# Shaping a helical minibinder against MsrB

A tryptophan sits in a loop of our target, offering its broad indole ring to whatever docks beside it. The target is peptide methionine sulfoxide reductase MsrB from Clostridium perfringens, an enzyme that repairs oxidized methionine.

Here is the target sequence: MKYTKKEKEELKKVLTEEEYYVTQENGTERPFTNEYWDFNGEGIYVDITTGEPLFTSKDKFHSSCGWPAFSKPIDRSIIKEKVDKSHGMIRTEVRSKLGDSHLGHVFCDGPEELGGLRYCINSASLKFIPKEELKEKGYEEYLELFK

And here is our 82-residue starting binder: GLIEELERAAENAESVDELRKEFQRIEKIIEREASDEKLRDDLLELAWQWFPNAFAQAKTDEQLKEFLKRLVEQIREEVESQ

This is the structural model for those sequences.
């Protein structure tokens, strides 16, 4: 496995308090002030806890929801979904399978031409890797997504 | 108090097209009226948790008002549980 799950003690040393709260304690960040909600850079978004690629900018779309929105993950097999009944709602939580990081939630109100789904993801769960840095950062195989 | 102001804000919501602005009103009331920092932070996060559902559930001004009233009821329950 190229990517491995880190222990929580190590994550506390390398993550900010907000990143740890969101990924490890299922917190949420404030809408419209988070890093990627209106960001348009070309590249990939990796799980901040493992470095595993989760989303590509090609699947990111503008949504007025206040968080980054994606139509699909790079591969559904690296994501797991759980029923979430917290906070007086019934939602579908999305987590990374390997990292077991809380990412956010998926909704069925996405653009129909993109498959109808909206993955509403906390920026604090993600790290953006620009297309221009993919090779030097060990993500060369993901350049194929941008041809 | 807090709940009465939130109920007024929900009843007086102007337009689903101004969803961000209506959300900011709710945040400002919580920031101003919550009795302590822990309650404030808990209620703000509750509102942040609810906001993404608004895009799926509130397509009309009437649906927005109903969505906000449900949020205020959830906030009331949280206040009573603390």
């Amino acid at each position: 496995m190229k990517y491995t799950k880190k222990e929580k003690e190590e994550l506390k040393k390398v993550l900010t308090e907000e990143e740890y709260y969101v990924t490890q304690e299922n917190g949420t960040e404030r809408p419209f002030t988070n890093e990627y909600w209106d960001f348009n850079g070309e590249g990939i978004y990796v799980d901040i806890t493992t470095g595993e690629p989760l989303f590509t900018s090609k699947d990111k779309f503008h949504s007025s929801c206040g968080w980054p929105a994606f139509s699909k993950p790079i591969d559904r097999s690296i994501i797991k979904e759980k029923v979430d009944k917290s906070h007086g709602m019934i939602r579908t939580e999305v987590r990374s399978k390997l990292g077991d990081s809380h990412l956010g939630h998926v909704f069925c109100d996405g653009p129909e031409e993109l498959g109808g789904l909206r993955y509403c993801i906390n920026s604090a769960s993600l790290k953006f890797i620009p297309k221009e840095e993919l090779k030097e950062k060990g993500y060369e195989e993901y350049l194929e997504l941008f041809k | 108090g807090l709940i009465e102001e939130l109920e007024r804000a929900a009843e007086n919501a102007e337009s689903v097209d101004e969803l961000r602005k209506e959300f900011q009103r709710i945040e400002k009331i919580i920031e101003r009226e919550a009795s302590d920092e822990k309650l404030r932070d808990d209620l703000l996060e509750l509102a942040w948790q609810w906001f993404p559902n608004a895009f799926a559930q509130a397509k009309t001004d009437e649906q927005l008002k109903e969505f906000l009233k449900r949020l205020v009821e959830q906030i009331r329950e949280e206040v009573e549980s603390q």

Every structure and binding outcome we discuss comes from computation rather than experiment.

That tryptophan is target W67, and binder F51 and P52 rest against it. They belong to helix 3, which also reaches target T28, H87, M89 and R91, while helix 2 meets target R30 and F32. All substitutions are in the binder, and we compare each mutant with the parent sequence, the best design so far.

## Q to S at position 49, W to E at 50, P to I at 52

Our first mutant is predicted to bind far more weakly. In the parent sequence, Q49 hydrogen-bonds to target R91, W50 lies against target M89, and P52 nestles among target W67, F107 and C120. The mutant has no reliable docked structure, so we cannot tell which loss matters.

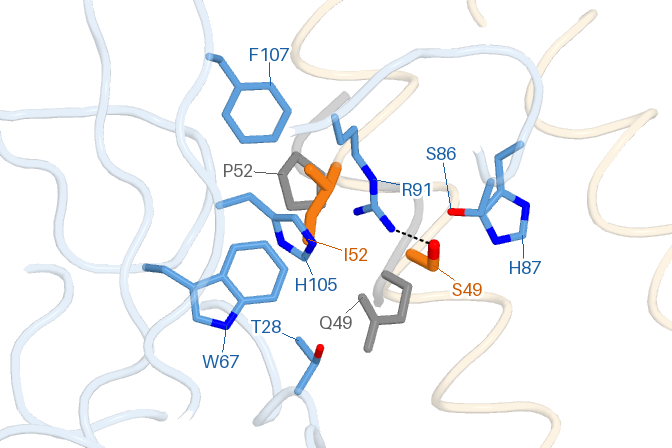
Q to S at position 49 and P to I at 52 near target W67 and R91, with old side chains gray, new ones orange and target residues blue. Here and below, any dashes link polar atoms that lie close in one sampled model; the text counts only contacts that most of the models share.

## L to I at position 46, W to Y at 50, Q to A at 74

Computed binding stays about level. Y50 preserves the tryptophan's hydrogen bond to the target H87 backbone and its contact with target M89, suggesting either aromatic can serve. I46 only grazes target H87, and A74, on helix 4, lets go of it. We keep the parent sequence.

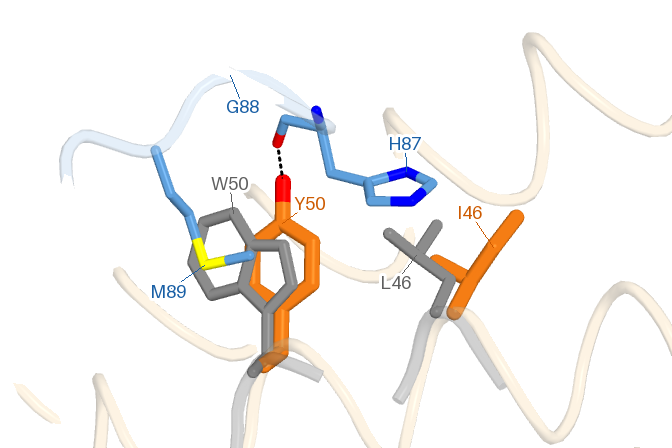
W to Y at position 50 and L to I at 46, beside target H87 and M89.

## F to Y at position 23, F to I at 51

This pair is predicted to weaken binding. I51 retains target F32, C65 and W67 but loses P31, which binder Y23 now reaches from helix 2. Binder E31 also loses its salt bridge to target R30. Either substitution could be responsible, and neither stays.

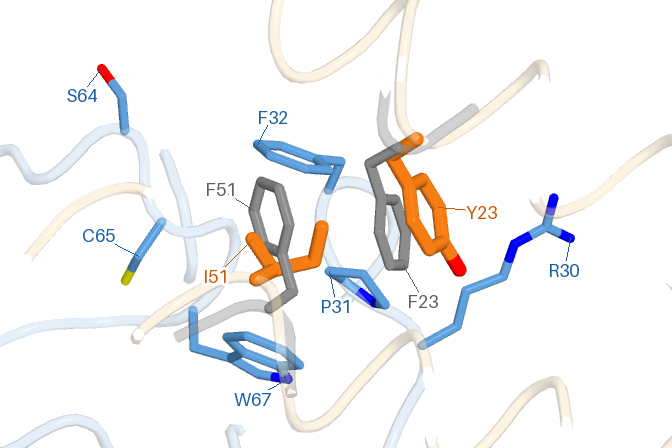
F to I at position 51 and F to Y at 23, around target P31, F32 and W67.

## L to H at position 46, W to Q at 48

The modelled interaction gets much weaker. Originally L46 touches target H87, and W48 spreads along the target loop from T28 to P31. Glutamine probably cannot cover that surface as an indole does, but the mutant's placement is too uncertain to check.

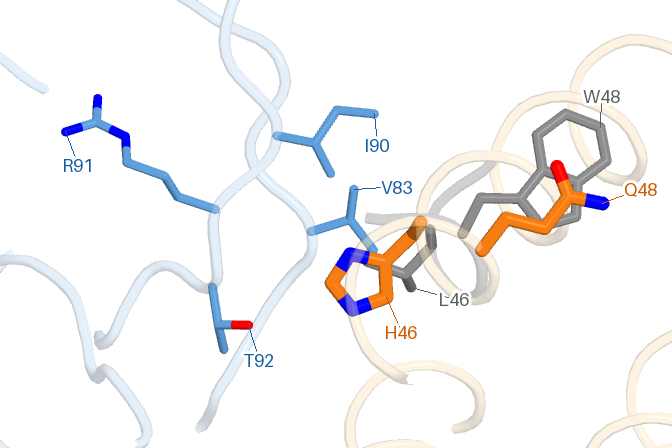
W to Q at position 48 and L to H at 46 near target I90 and R91, with the old binder overlaid on the new pose.

## E to Y at position 27, E to L at 45, F to W at 51

Computed binding goes down sharply, and no convincing complex emerges. We remove the carboxylates that link binder E27 to target R30 and binder E45 to target Y21 and T28, while enlarging the ring beside target W67. Lost polar bonds and crowding are both plausible causes.

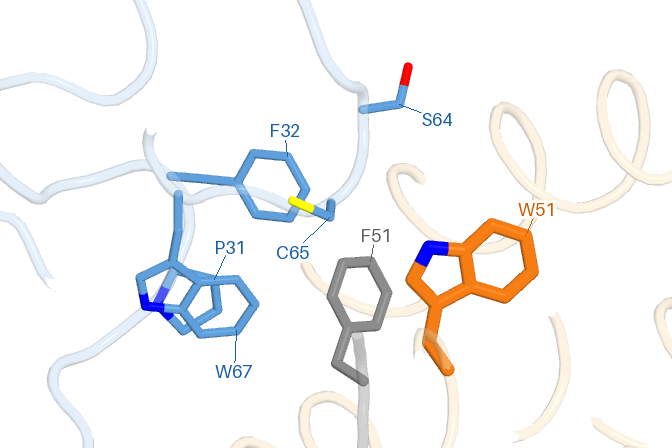
F to W at position 51, beside target F32, C65 and W67.

## N to K at position 53, A to R at 56

This mutant greatly underperforms in silico. In the parent sequence, N53 lies against target M89 and R91, and the A56 backbone bonds to target D109. Long, positive side chains may crowd the site or repel target R91, though we have no trustworthy structure to confirm it.

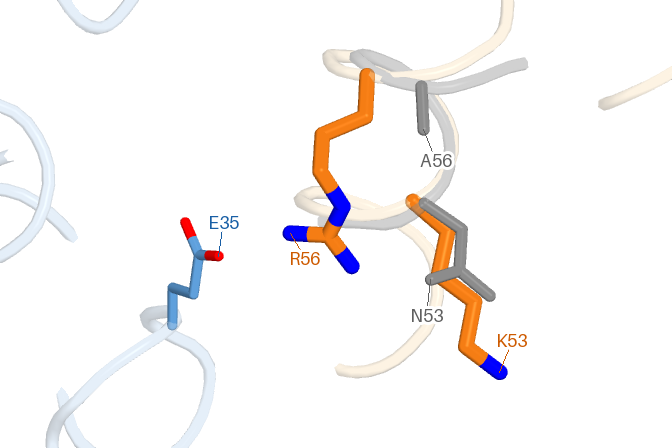
N to K at position 53 and A to R at 56 with target E35, the old binder overlaid on the new pose.

## R to K at position 25, F to A at 55

Predicted binding hardly moves, so the parent sequence stands. Position 25, on helix 2, makes no lasting target contact either way. A55 gives up the ring's packing against target S64 and C65 and merely brushes the surface, which suggests that ring is dispensable.

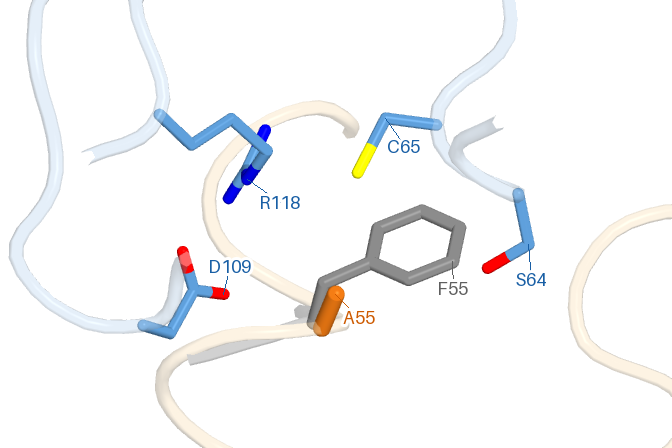
F to A at position 55, near target S64, C65 and R118.

## R to F at position 20, F to T at 51, F to L at 55

The modelled interaction is essentially unchanged. F20 meets target F32 as arginine does, T51 keeps only target W67, and L55 covers target S64, C65 and R118. Position 51 apparently can do without a ring, although the other substitutions may compensate. None is carried forward.

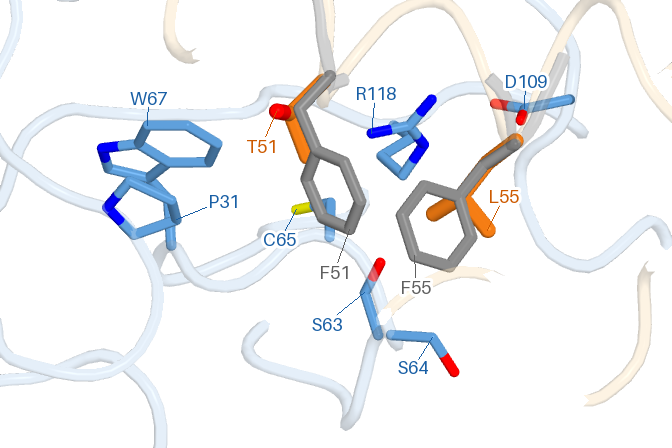
F to L at position 55 and F to T at 51, near target C65, W67 and R118.

## W to Q at position 50, P to Y at 52

Together these are predicted to weaken binding severely, leaving no dependable docking. Q50 takes away the aromatic beside target M89, and Y52 puts a bulky ring where compact proline fits against target W67 and F107. Crowding is a reasonable guess, but we cannot separate the effects.

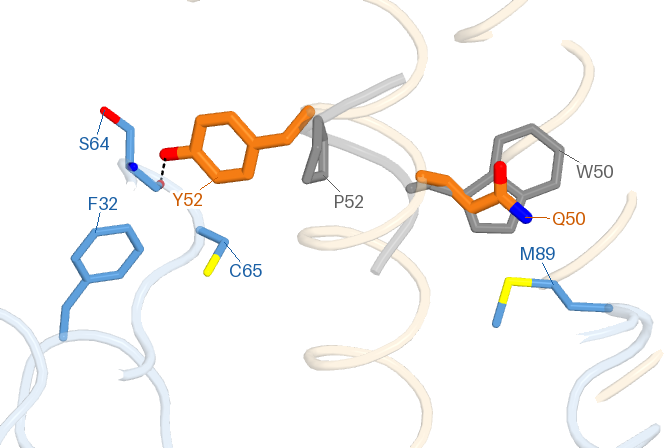
P to Y at position 52 and W to Q at 50 near target C65 and M89, with the old binder overlaid on the new pose.

## W to E at position 48, Q to N at 49, F to T at 55

Here computed binding goes down steeply. E48 brings a negative charge where the indole lay against target E29, so repulsion and lost packing may contribute. Binder contacts with target R91 and S64, from positions 49 and 55, are also at stake, and no credible complex is available to settle the cause.

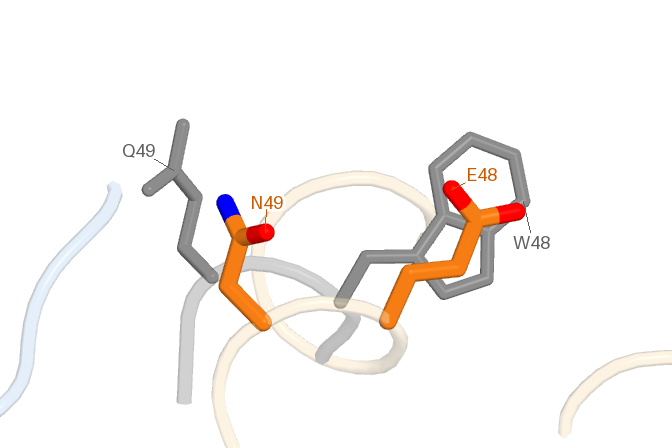
Q to N at position 49 and W to E at 48, with the old binder overlaid on the new pose and no target residue near enough to draw.

## K to R at position 28, Q to H at 49

This mutant is predicted to bind more tightly and becomes the parent sequence. H49 keeps glutamine's hydrogen bonds to target R91 and adds one to target H87, fitting an imidazole's ability to both donate and accept. Binder position 28, on helix 2, has no steady contact, so histidine is the likelier contributor, though it is not tested alone.

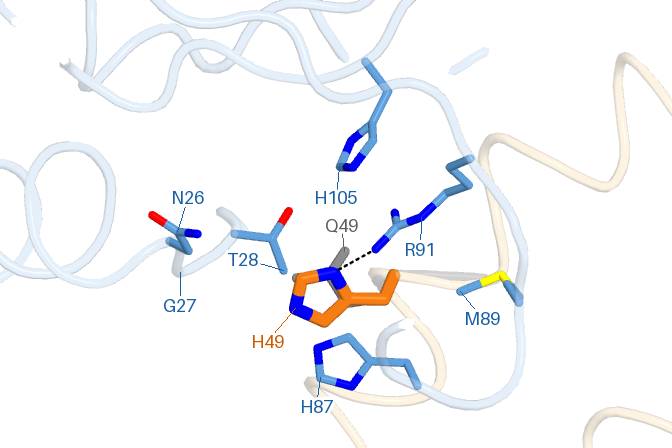
Q to H at position 49, among target T28, H87 and R91.

## W to Y at position 50, N to V at 53

Computed binding goes up, and we carry both forward. Y50 holds the backbone hydrogen bond to target H87 and now packs against that residue too. V53 keeps target M89 and R91 and adds F107, a natural partner for a nonpolar side chain. Backbone hydrogen bonds from binder H49 and A56 disappear. Since Y50 appears earlier in a neutral mutant, valine may matter more, but the backgrounds differ.

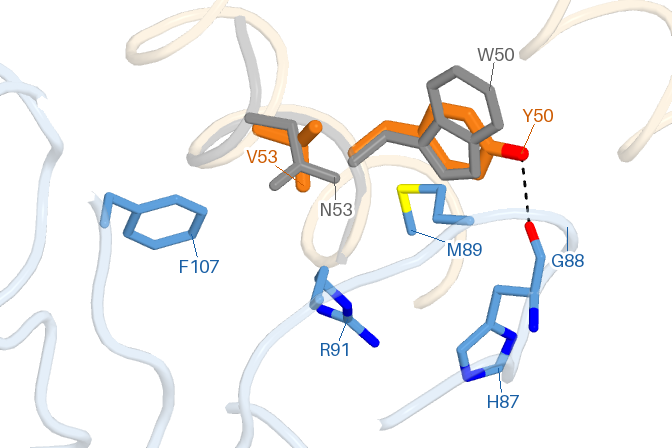
N to V at position 53 and W to Y at 50, against target H87, M89 and F107.

## H to N at position 49, Y to W at 50, F to Q at 55

The modelled interaction gets slightly stronger, giving us a new parent sequence. N49 hydrogen-bonds to target T28 as well as H87 and R91. Q55 trades aromatic packing for hydrogen bonds to target R118 and the S64 backbone, while W50 keeps the bond to target H87. Losses elsewhere, including binder E27's salt bridge to target R30, may offset some of the gain.

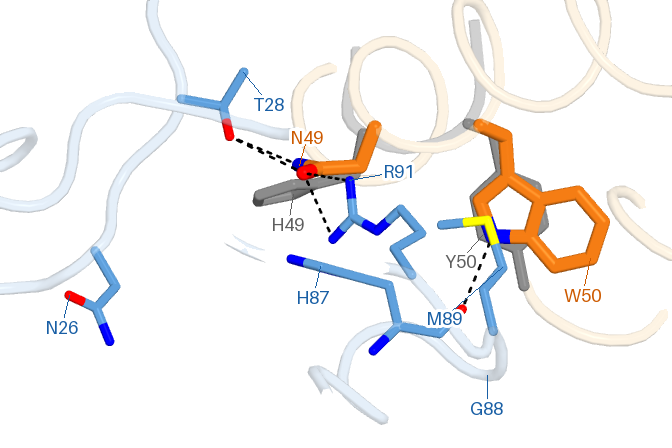
H to N at position 49 and Y to W at 50, near target T28, H87 and R91.

## N to K at position 49, P to L at 52

With lysine and leucine, the design is predicted to bind much more weakly. K49 loses the hydrogen bonds to target T28 and R91 and brings positive charge toward that arginine. L52 adds target H105 and C120 to its neighbours, yet loses proline's backbone bond to target R118. Extra packing apparently does not make up for the disrupted polar network.

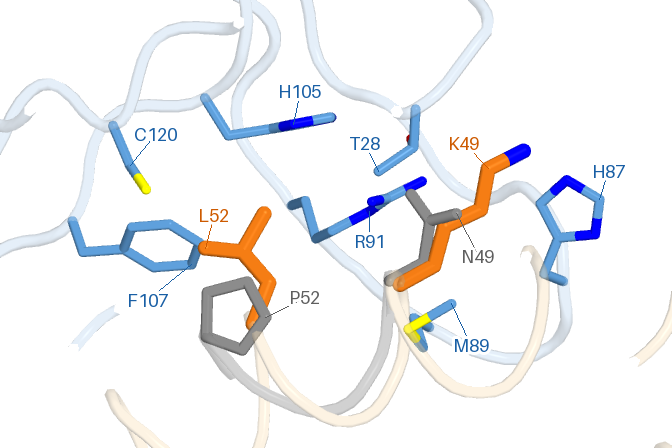
N to K at position 49 and P to L at 52, near target R91, H105 and F107.

## E to D at position 45, N to D at 49, W to Y at 50

These substitutions underperform in silico by a wide margin. The shorter D45 still hydrogen-bonds to target Y21 but loses its packing there and its hold on target T28. D49 forms a salt bridge with target R91 while releasing H87, and Y50 keeps the tryptophan's contacts. Suspicion therefore falls on the aspartates.

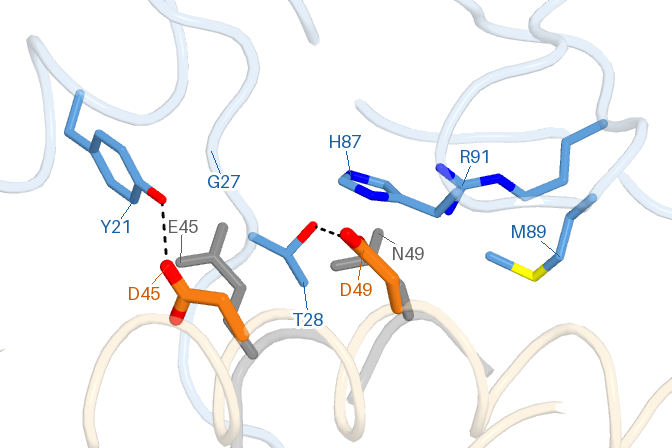
N to D at position 49 and E to D at 45, near target Y21, T28 and R91.

## K to E at position 38, F to Q at 51, E to K at 77

This combination is predicted to strengthen binding slightly, and it becomes the parent sequence. Where F51 packs against target F32 and C65, Q51 hydrogen-bonds to the C65 backbone and leans on target W67. An amide may suit this loop's exposed backbone. Binder E38 and K77, on helices 3 and 4, have no regular target contact, though indirect effects remain possible.

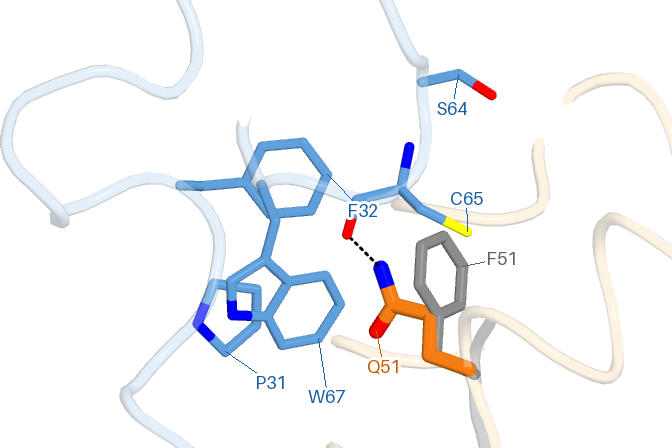
F to Q at position 51, beside target F32, C65 and W67.

## N to D at position 49, Q to E at 57

Computed binding holds about steady, and we retain the parent sequence. D49 again exchanges its contacts with target H87 for a salt bridge to target R91, while position 57 stays off the interface. That seemingly even trade points to D45 as the likelier problem in the earlier aspartate mutant.

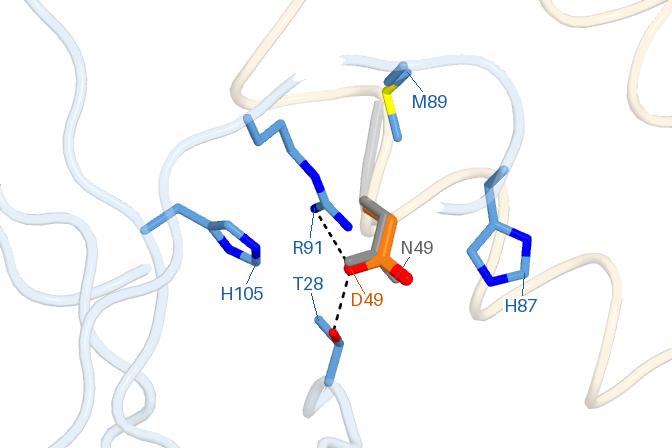
N to D at position 49, among target T28, H87 and R91.

## What this target wants from a binder

Our best design carries R28, E38, N49, Q51, V53, Q55 and K77, with position 50 back at tryptophan. It is predicted to bind far more tightly than the start, and its interface is modelled with confidence.

Here is its sequence: GLIEELERAAENAESVDELRKEFQRIERIIEREASDEELRDDLLELAWNWQPVAQAQAKTDEQLKEFLKRLVEQIRKEVESQ

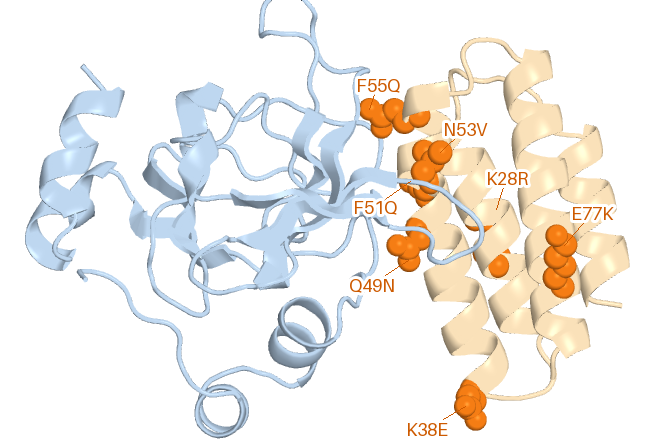
The final complex, with the target pale blue, the binder pale orange and side chains that differ from the start as orange spheres.

The predictions favor an interface carried by binder helix 3. For packing, they favor W48 along the target loop from T28 to P31, tryptophan or tyrosine at 50 beside target M89, compact P52 against target W67, and a small nonpolar residue such as V53 near target F107.

Around that core, they favor hydrogen bonds: a glutamate at 45 long enough to engage target Y21 and T28, and asparagine or histidine at 49 linking target H87 and R91, with aspartate tolerated. Positions 51 and 55 need not be aromatic, and glutamines there suit the target loop around C65.

The predictions argue against bulkier residues at 52, replacing W48 or W50 with glutamine or glutamate, shortening or removing the acid at 45, and long positive side chains at 49, 53 or 56. Each of those warnings comes from mutants with several substitutions, so treat it as an inference.